# Editing a minibinder against a sponge HIRAN domain protein

The target is a HIRAN domain-containing protein from Amphimedon queenslandica.

Target sequence: MIEVSSCIRGLHVYKEIWEPCICEELVCSRQLNNPHDCYAVAVCKTGTTVGHVPKILSRLCWLFLNKSGTEIKCFVTGTRRYSSDWLKVVLRYHAGLSLLEELLNKLLKLLLI

Starting binder: QEIKKIDLDKGSEKVIKILELFFEFEQNGLSSIDRKRKIRQFKLITDEQKEKVIEVFEEFFKLAKLQ

A model of the two together, with the target as the first chain:
């Protein structure tokens, strides 16, 4: 299981339809035909977009979701009431987990020490 | 199951970009020669690191060929 801690983008745009709750589960979905970002990945609650994956992760998530049988879920770990920028998103990879985990461990050892 | 946590604010950009390359190579079906060439052109890491990344990628793509 791979987890990445990150923020969610666009909270101010969706504040009228979504108030984040700790441990709330969300699903990542590729946005096709986004004229501002061809690798945009939406964060969705029951099919409704409530934010976006940050730009640093967006392309990686998009490419991963392009593989068949893959899924990225996000879990809320913090809320805006303490900080407008403190909503953490935990990403989990379900398909090919052992292969991706082994690759990531080797790359982390080589590149981050 | 084990959970691996990644901190994105400590140079993780290099790892993220290398993972992007891996999925691109896999999805485009690149040859070993083309994969090595593209990794050697990657600008975010040292030449020593490039050769080690090539070694890791070639190991993983060899395993995929054994199916």
């Amino acid at each position: 299981m791979i987890e990445v801690s990150s923020c969610i983008r666009g909270l101010h745009v969706y504040k009228e339809i979504w108030e984040p709750c700790i441990c709330e589960e969300l699903v990542c979905s590729r946005q096709l035909n986004n004229p501002h970002d061809c690798y945009a990945v939406a964060v969705c609650k029951t099919g409704t977009t409530v934010g976006h994956v940050p730009k640093i992760l967006s392309r990686l998530c998009w490419l991963f979701l392009n593989k068949s049988g893959t899924e990225i879920k996000c879990f809320v770990t913090g809320t805006r009431r303490y900080s407008s920028d403190w909503l953490k998103v935990v990403l989990r990879y379900h398909a090919g987990l052992s292969l991706l985990e082994e690759l990531l461990n080797k790359l982390l050892k080589l590149l981050l020490i | 199951q084990e959970i691996k946590k990644i901190d994105l604010d400590k140079g993780s950009e290099k790892v993220i970009k290398i993972l992007e390359l891996f999925f691109e190579f896999e999805q485009n079906g690149l040859s070993s020669i083309d994969r090595k060439r593209k990794i050697r052109q990657f600008k975010l890491i040292t030449d020593e690191q490039k050769e080690k990344v090539i070694e890791v990628f070639e190991e993983f793509f060899k395993l995929a060929k054994l199916q």

All structures and binding outcomes here are computed by a model, not measured.

## 1. Q1L and E20W

The binder's Gln1 only grazes target Met1. Glu20, in the first helix, lies against target Arg59, Leu60 and Leu63, forming a salt bridge to Arg59 and a hydrogen bond to the Leu60 backbone. Predicted binding is sharply reduced. Leu1 finds no steady partner, and Trp20 meets Arg59 and Leu60 without either polar bond. The indole may be too bulky here, though the edits are not separated.

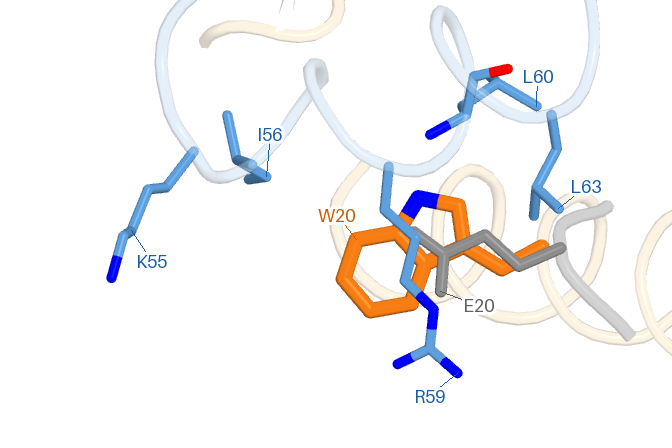
E20W near target Arg59, Leu60 and Leu63, with the old side chain gray, the new one orange and target residues blue. Only one of the repeated predictions is pictured each time, with dashes for its possible hydrogen bonds; some don't hold up in repeat predictions, and the text doesn't count them.

## 2. I6L and E20A

Ile6, on the binder's strand, touches target Ile2, Val4 and Leu104 and pairs with the Glu3 backbone; Glu20 bridges to Arg59. The variant ranks level with the template. Leu6 loses Ile2 but adds a backbone bond to Ser5, while Ala20 still touches Arg59 and Leu60. The salt bridge appears dispensable.

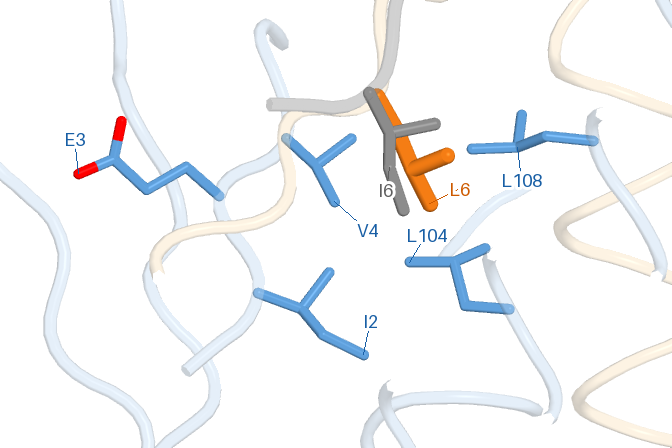
I6L among target Ile2, Val4 and Leu104.

## 3. K4A and E20A

The Glu20 edit returns alongside one at Lys4, which pairs with the backbone of target Met1 and Glu3 and touches Glu101. This variant comes out ahead in the prediction and becomes the template. Ala4 keeps those contacts and adds Leu104, Ala20 touches only Leu60, and binder Ile6 gains a backbone bond to Ser5. A small residue may let the strand settle closer, though neither edit is tested alone.

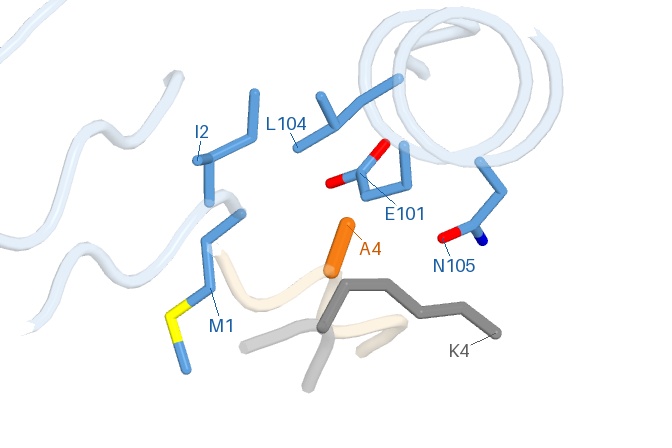
K4A beside target Met1, Glu101 and Leu104.

## 4. L8V and I45E

Strand residue Leu8 contacts target Val4, Ser6 and Ile56 and pairs with the Ser5 backbone, while Ile45, in a loop, touches Leu111. The variant ranks worse. Val8 loses Val4 and the backbone bond, and Glu45 has no lasting contact. Either loss of hydrophobic cover could be responsible.

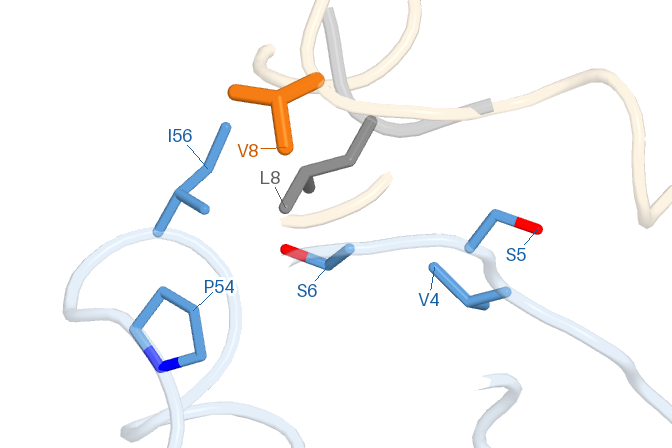
L8V near target Val4, Ser6 and Ile56.

## 5. I6V

The template's Ile6 rests against target Ile2, Val4 and Leu104, with backbone bonds to Glu3 and Ser5. Predicted binding is reduced. Val6 retains only Leu104 and the Glu3 bond. Since leucine was tolerated in variant 2, valine is probably too short to fill this space.

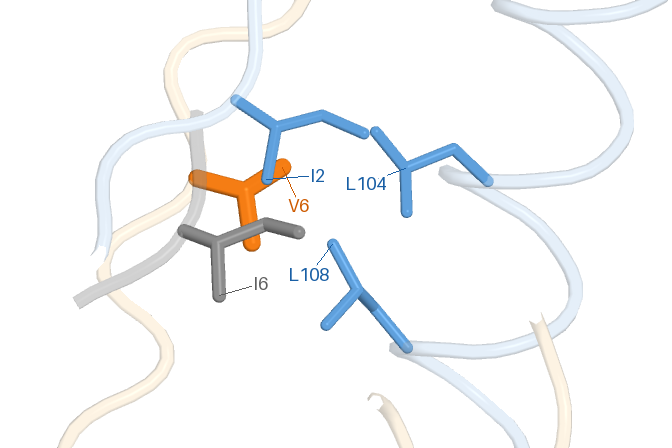
I6V near target Ile2, Leu104 and Leu108, with the old binder laid onto the new pose.

## 6. E26Y and F60W

Binder Glu26 forms a salt bridge with target Lys67, and Phe60, in the third helix, covers Leu99, Glu102, Leu103 and Lys106. Predicted binding is essentially unchanged. Both new rings reach Leu97, with Tyr26 bonding to the Gly96 backbone and Trp60 to that of Ser98. These gains may just offset the lost salt bridge and the lost contacts with Glu102 and Lys106.

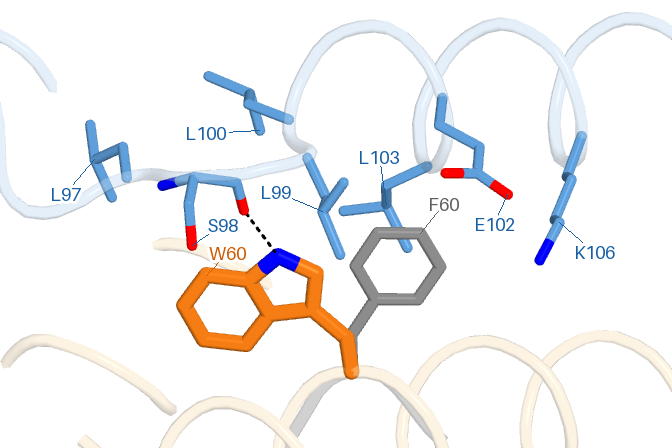
F60W beside target Leu97, Ser98, Leu99 and Leu103.

## 7. E2K and E13Q

Binder Glu2 pairs with the target's Met1 backbone and lies against Glu101; Glu13, in the first helix, touches Ile56. The variant ranks better and is the new template. Both replacements keep the same partners, and binder Asp7 gains a hydrogen bond to Ser5. Lysine plausibly suits acidic Glu101 better than glutamate does, but Gln13 may also contribute.

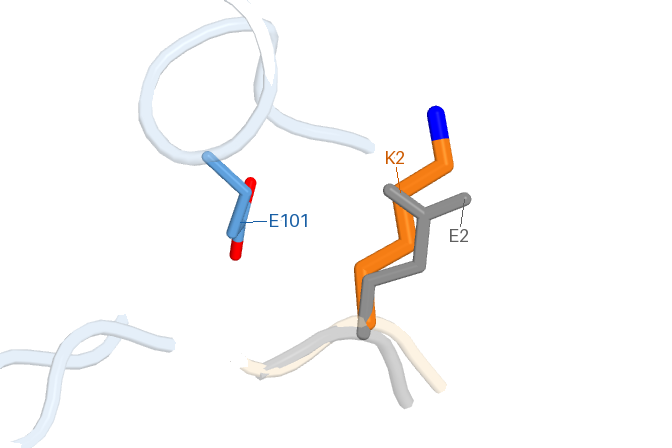
E2K next to target Glu101.

## 8. F23W and E24Q

In the first helix, Phe23 sits among target Leu60, Phe64, Lys67 and Leu100, and Glu24 forms a salt bridge with Arg59. The variant comes out far behind in the prediction. Trp23 has the same neighbours, and Gln24 holds Arg59 by a hydrogen bond instead. Crowding by the larger ring, loss of the charge pair, or both may explain the drop.

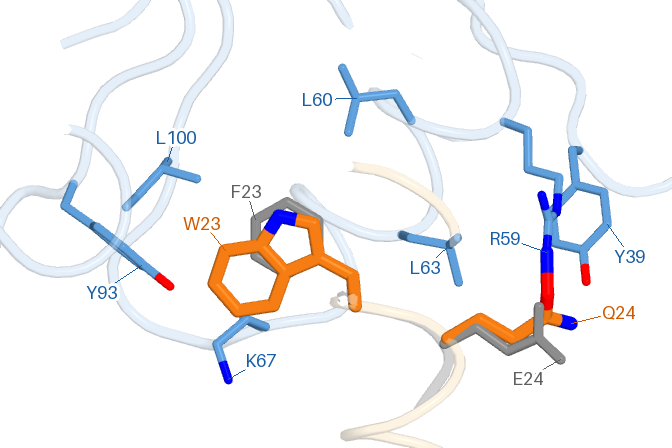
F23W and E24Q near target Arg59, Leu60, Lys67 and Leu100.

## 9. A4S and Q13D

Binder Ala4 touches target Glu101 and Leu104 and pairs with Met1 and Glu3, while Gln13 touches Ile56. This variant ranks worse. Ser4 hydrogen-bonds to Glu101 but loses Leu104 and the Glu3 pairing, and binder Ile6 now pairs with Met1, suggesting a slipped strand. Asp13 still meets Ile56, though its charge may also be a cost.

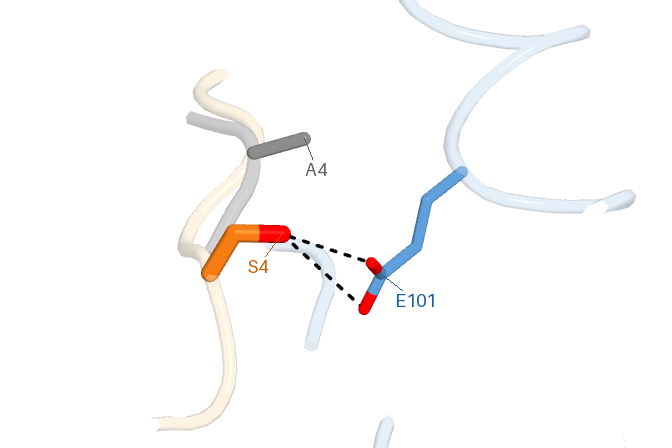
A4S beside target Glu101, with the old binder laid onto the new pose.

## 10. A4I and F60H

Binder Ala4 faces target Glu101 and Leu104, and Phe60 spans Leu99, Glu102, Leu103 and Lys106. Predicted binding is reduced. Ile4 keeps alanine's partners, but binder Ile6 loses Val4, and His60 reaches only the two leucines. Bulk may push the strand outward, or the more polar ring may cover the target helix less well.

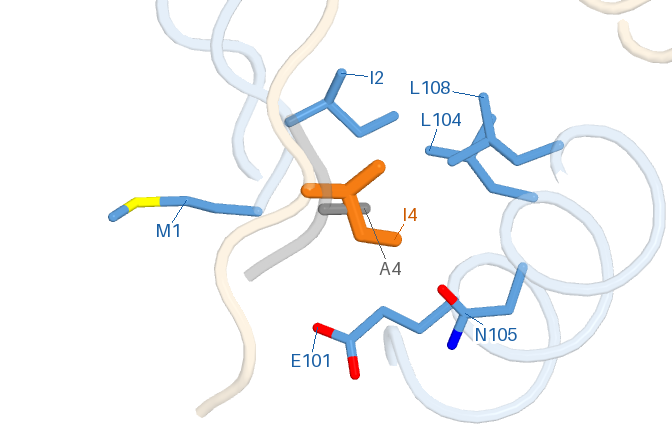
A4I near target Met1, Glu101 and Leu104.

## 11. F23L

The template's Phe23 contacts target Leu60, Phe64, Lys67 and Leu100. With this single edit, predicted binding is improved, and the variant becomes the template. Leu23 keeps Phe64 and Leu100 and trades the others for Leu63, while binder Leu19 reaches Leu104 and Phe22 reaches Leu100. A smaller, flexible side chain probably lets the helix fit this hydrophobic surface better.

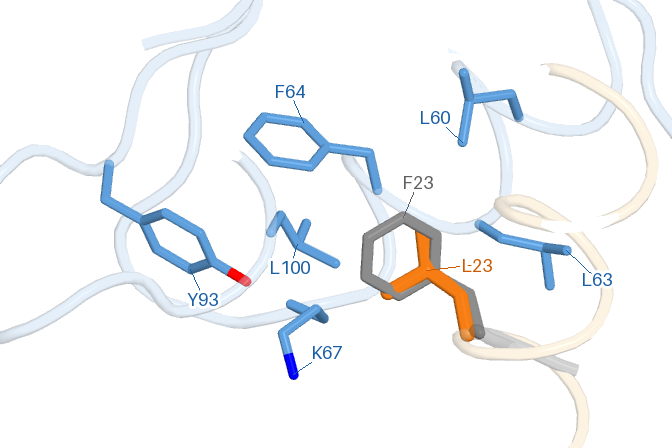
F23L among target Leu60, Leu63, Phe64 and Leu100.

## 12. F22Y and L63K

Binder Phe22 lies against target Leu100 and Leu103, and the binder's own Leu63, in the third helix, just brushes Leu99. The variant ranks about the same, so the template stays. Tyr22 loses Leu100. Lys63 touches Leu99 and bridges to Glu102 but sits near Lys106, so attraction and repulsion may cancel.

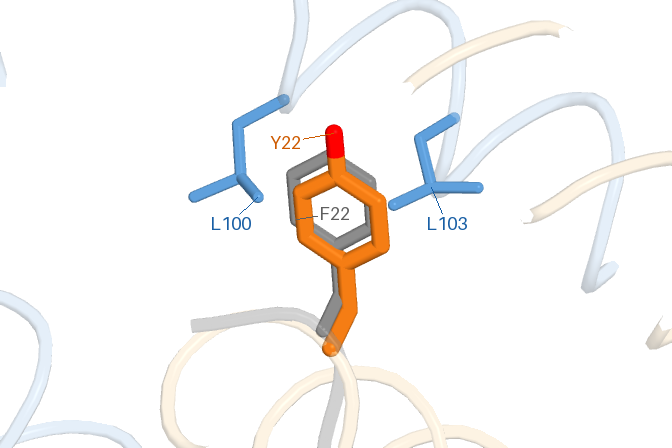
F22Y beside target Leu100 and Leu103.

## 13. Q1Y and K5R

Binder Gln1 makes only glancing contact with target Met1, Arg92 and Tyr93, and Lys5 touches Glu3. The prediction shows no real change. Tyr1 rests on Met1 and Arg5 forms a salt bridge with Glu3, while binder Asp7 loses its bond to Ser5. The new contacts may be too exposed to add much.

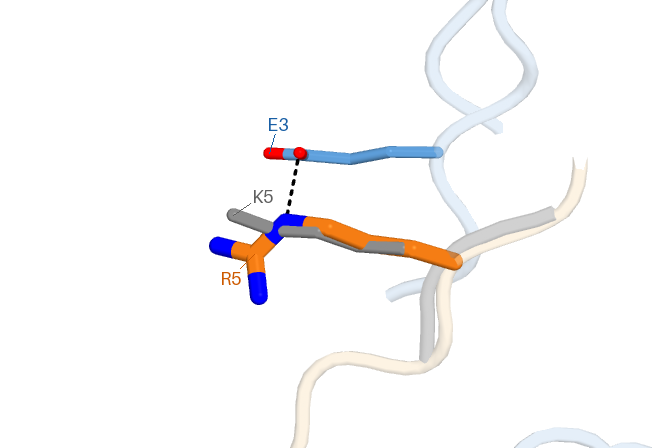
K5R next to target Glu3.

## 14. Q27D

Gln27, in the binder's first helix, hydrogen-bonds to target Asn66 and the Leu63 backbone. The variant ranks alongside the template. Shorter Asp27 keeps only the bond to Asn66, so the backbone bond seems to matter little.

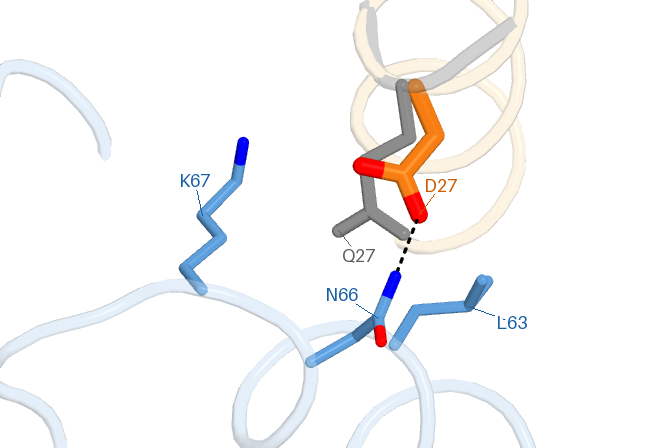
Q27D near target Leu63, Asn66 and Lys67.

## 15. E26S and L63F

Binder Glu26 pairs with target Lys67, and binder Leu63 hardly reaches Leu99. Predicted binding holds steady. Ser26 has no stable partner, while Phe63 settles against Leu99. As in variant 6, the Lys67 salt bridge looks expendable, although a new aromatic contact could again be compensating.

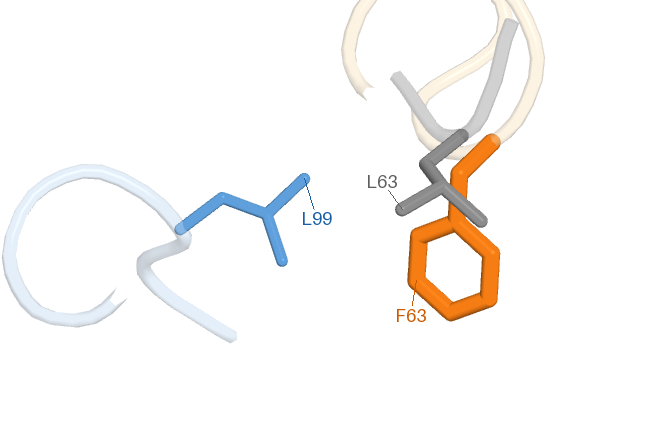
L63F beside target Leu99.

## 16. L19Y and L23I

Binder Leu19 nestles among target Leu60, Leu103 and Leu104, and Leu23 contacts Leu63, Phe64 and Leu100. The variant ranks far worse. Tyr19 adds Leu100 and Leu107 and bonds to the Leu100 backbone, but Ile23 keeps only Leu63. The large polar ring may wedge the helices apart, or isoleucine's branching may fit poorly.

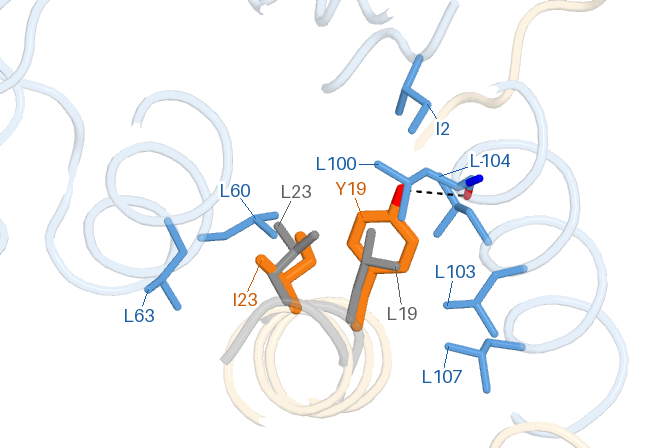
L19Y and L23I among target Leu60, Leu63, Leu100, Leu103 and Leu104.

## 17. Q27T

The template's Gln27 bonds to target Asn66 and the Leu63 backbone. Predicted binding is unchanged. Thr27 loses both bonds and scarcely meets Asn66, which suggests that this position contributes little.

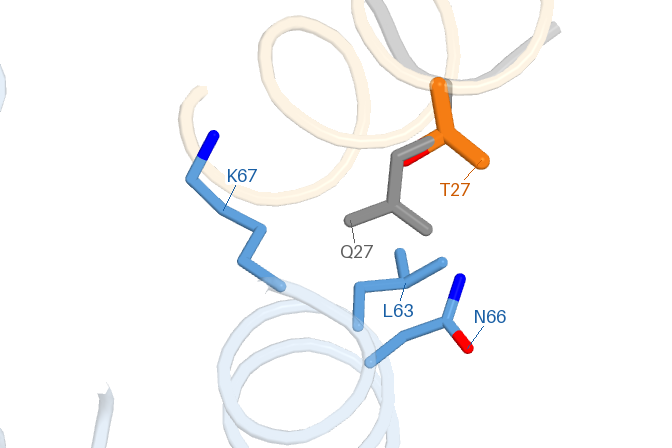
Q27T near target Leu63, Asn66 and Lys67.

## The best design and what the target wants

Variant 11 is the best overall, carrying E2K, K4A, E13Q, E20A and F23L. It ranks far better than the start, with a confidently predicted interface.

Final binder: QKIAKIDLDKGSQKVIKILALFLEFEQNGLSSIDRKRKIRQFKLITDEQKEKVIEVFEEFFKLAKLQ

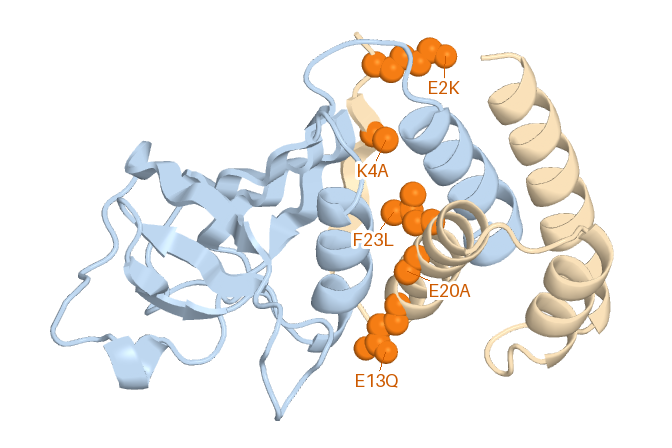
The final complex, with the target pale blue, the binder pale orange and the side chains that differ from the start as orange spheres.

The predictions favor a binder strand paired with target Met1, Glu3 and Ser5. Along it, they favor alanine at binder position 4, isoleucine or leucine at 6, and leucine at 8. Lysine at 2, near target Glu101 and Glu102, is favored together with neutral glutamine at 13.

The binder's first helix covers the target's leucine-rich surface through Val15, Ile16, Leu19, Phe22 and Leu23, with Phe60 adding cover from the third helix. The clearest single preference is leucine over phenylalanine at 23. Alanine suffices at 20, and Glu24 is worth keeping opposite target Arg59. Binder positions 26, 27 and 63 tolerate varied side chains.

The predictions disfavor shortening the strand's hydrophobic residues and enlarging side chains at the center of the helix contact. All three steep drops involve a larger aromatic residue at binder position 19, 20 or 23, although each comes with a second edit. Close fit appears to count for more here than extra salt bridges or hydrogen bonds.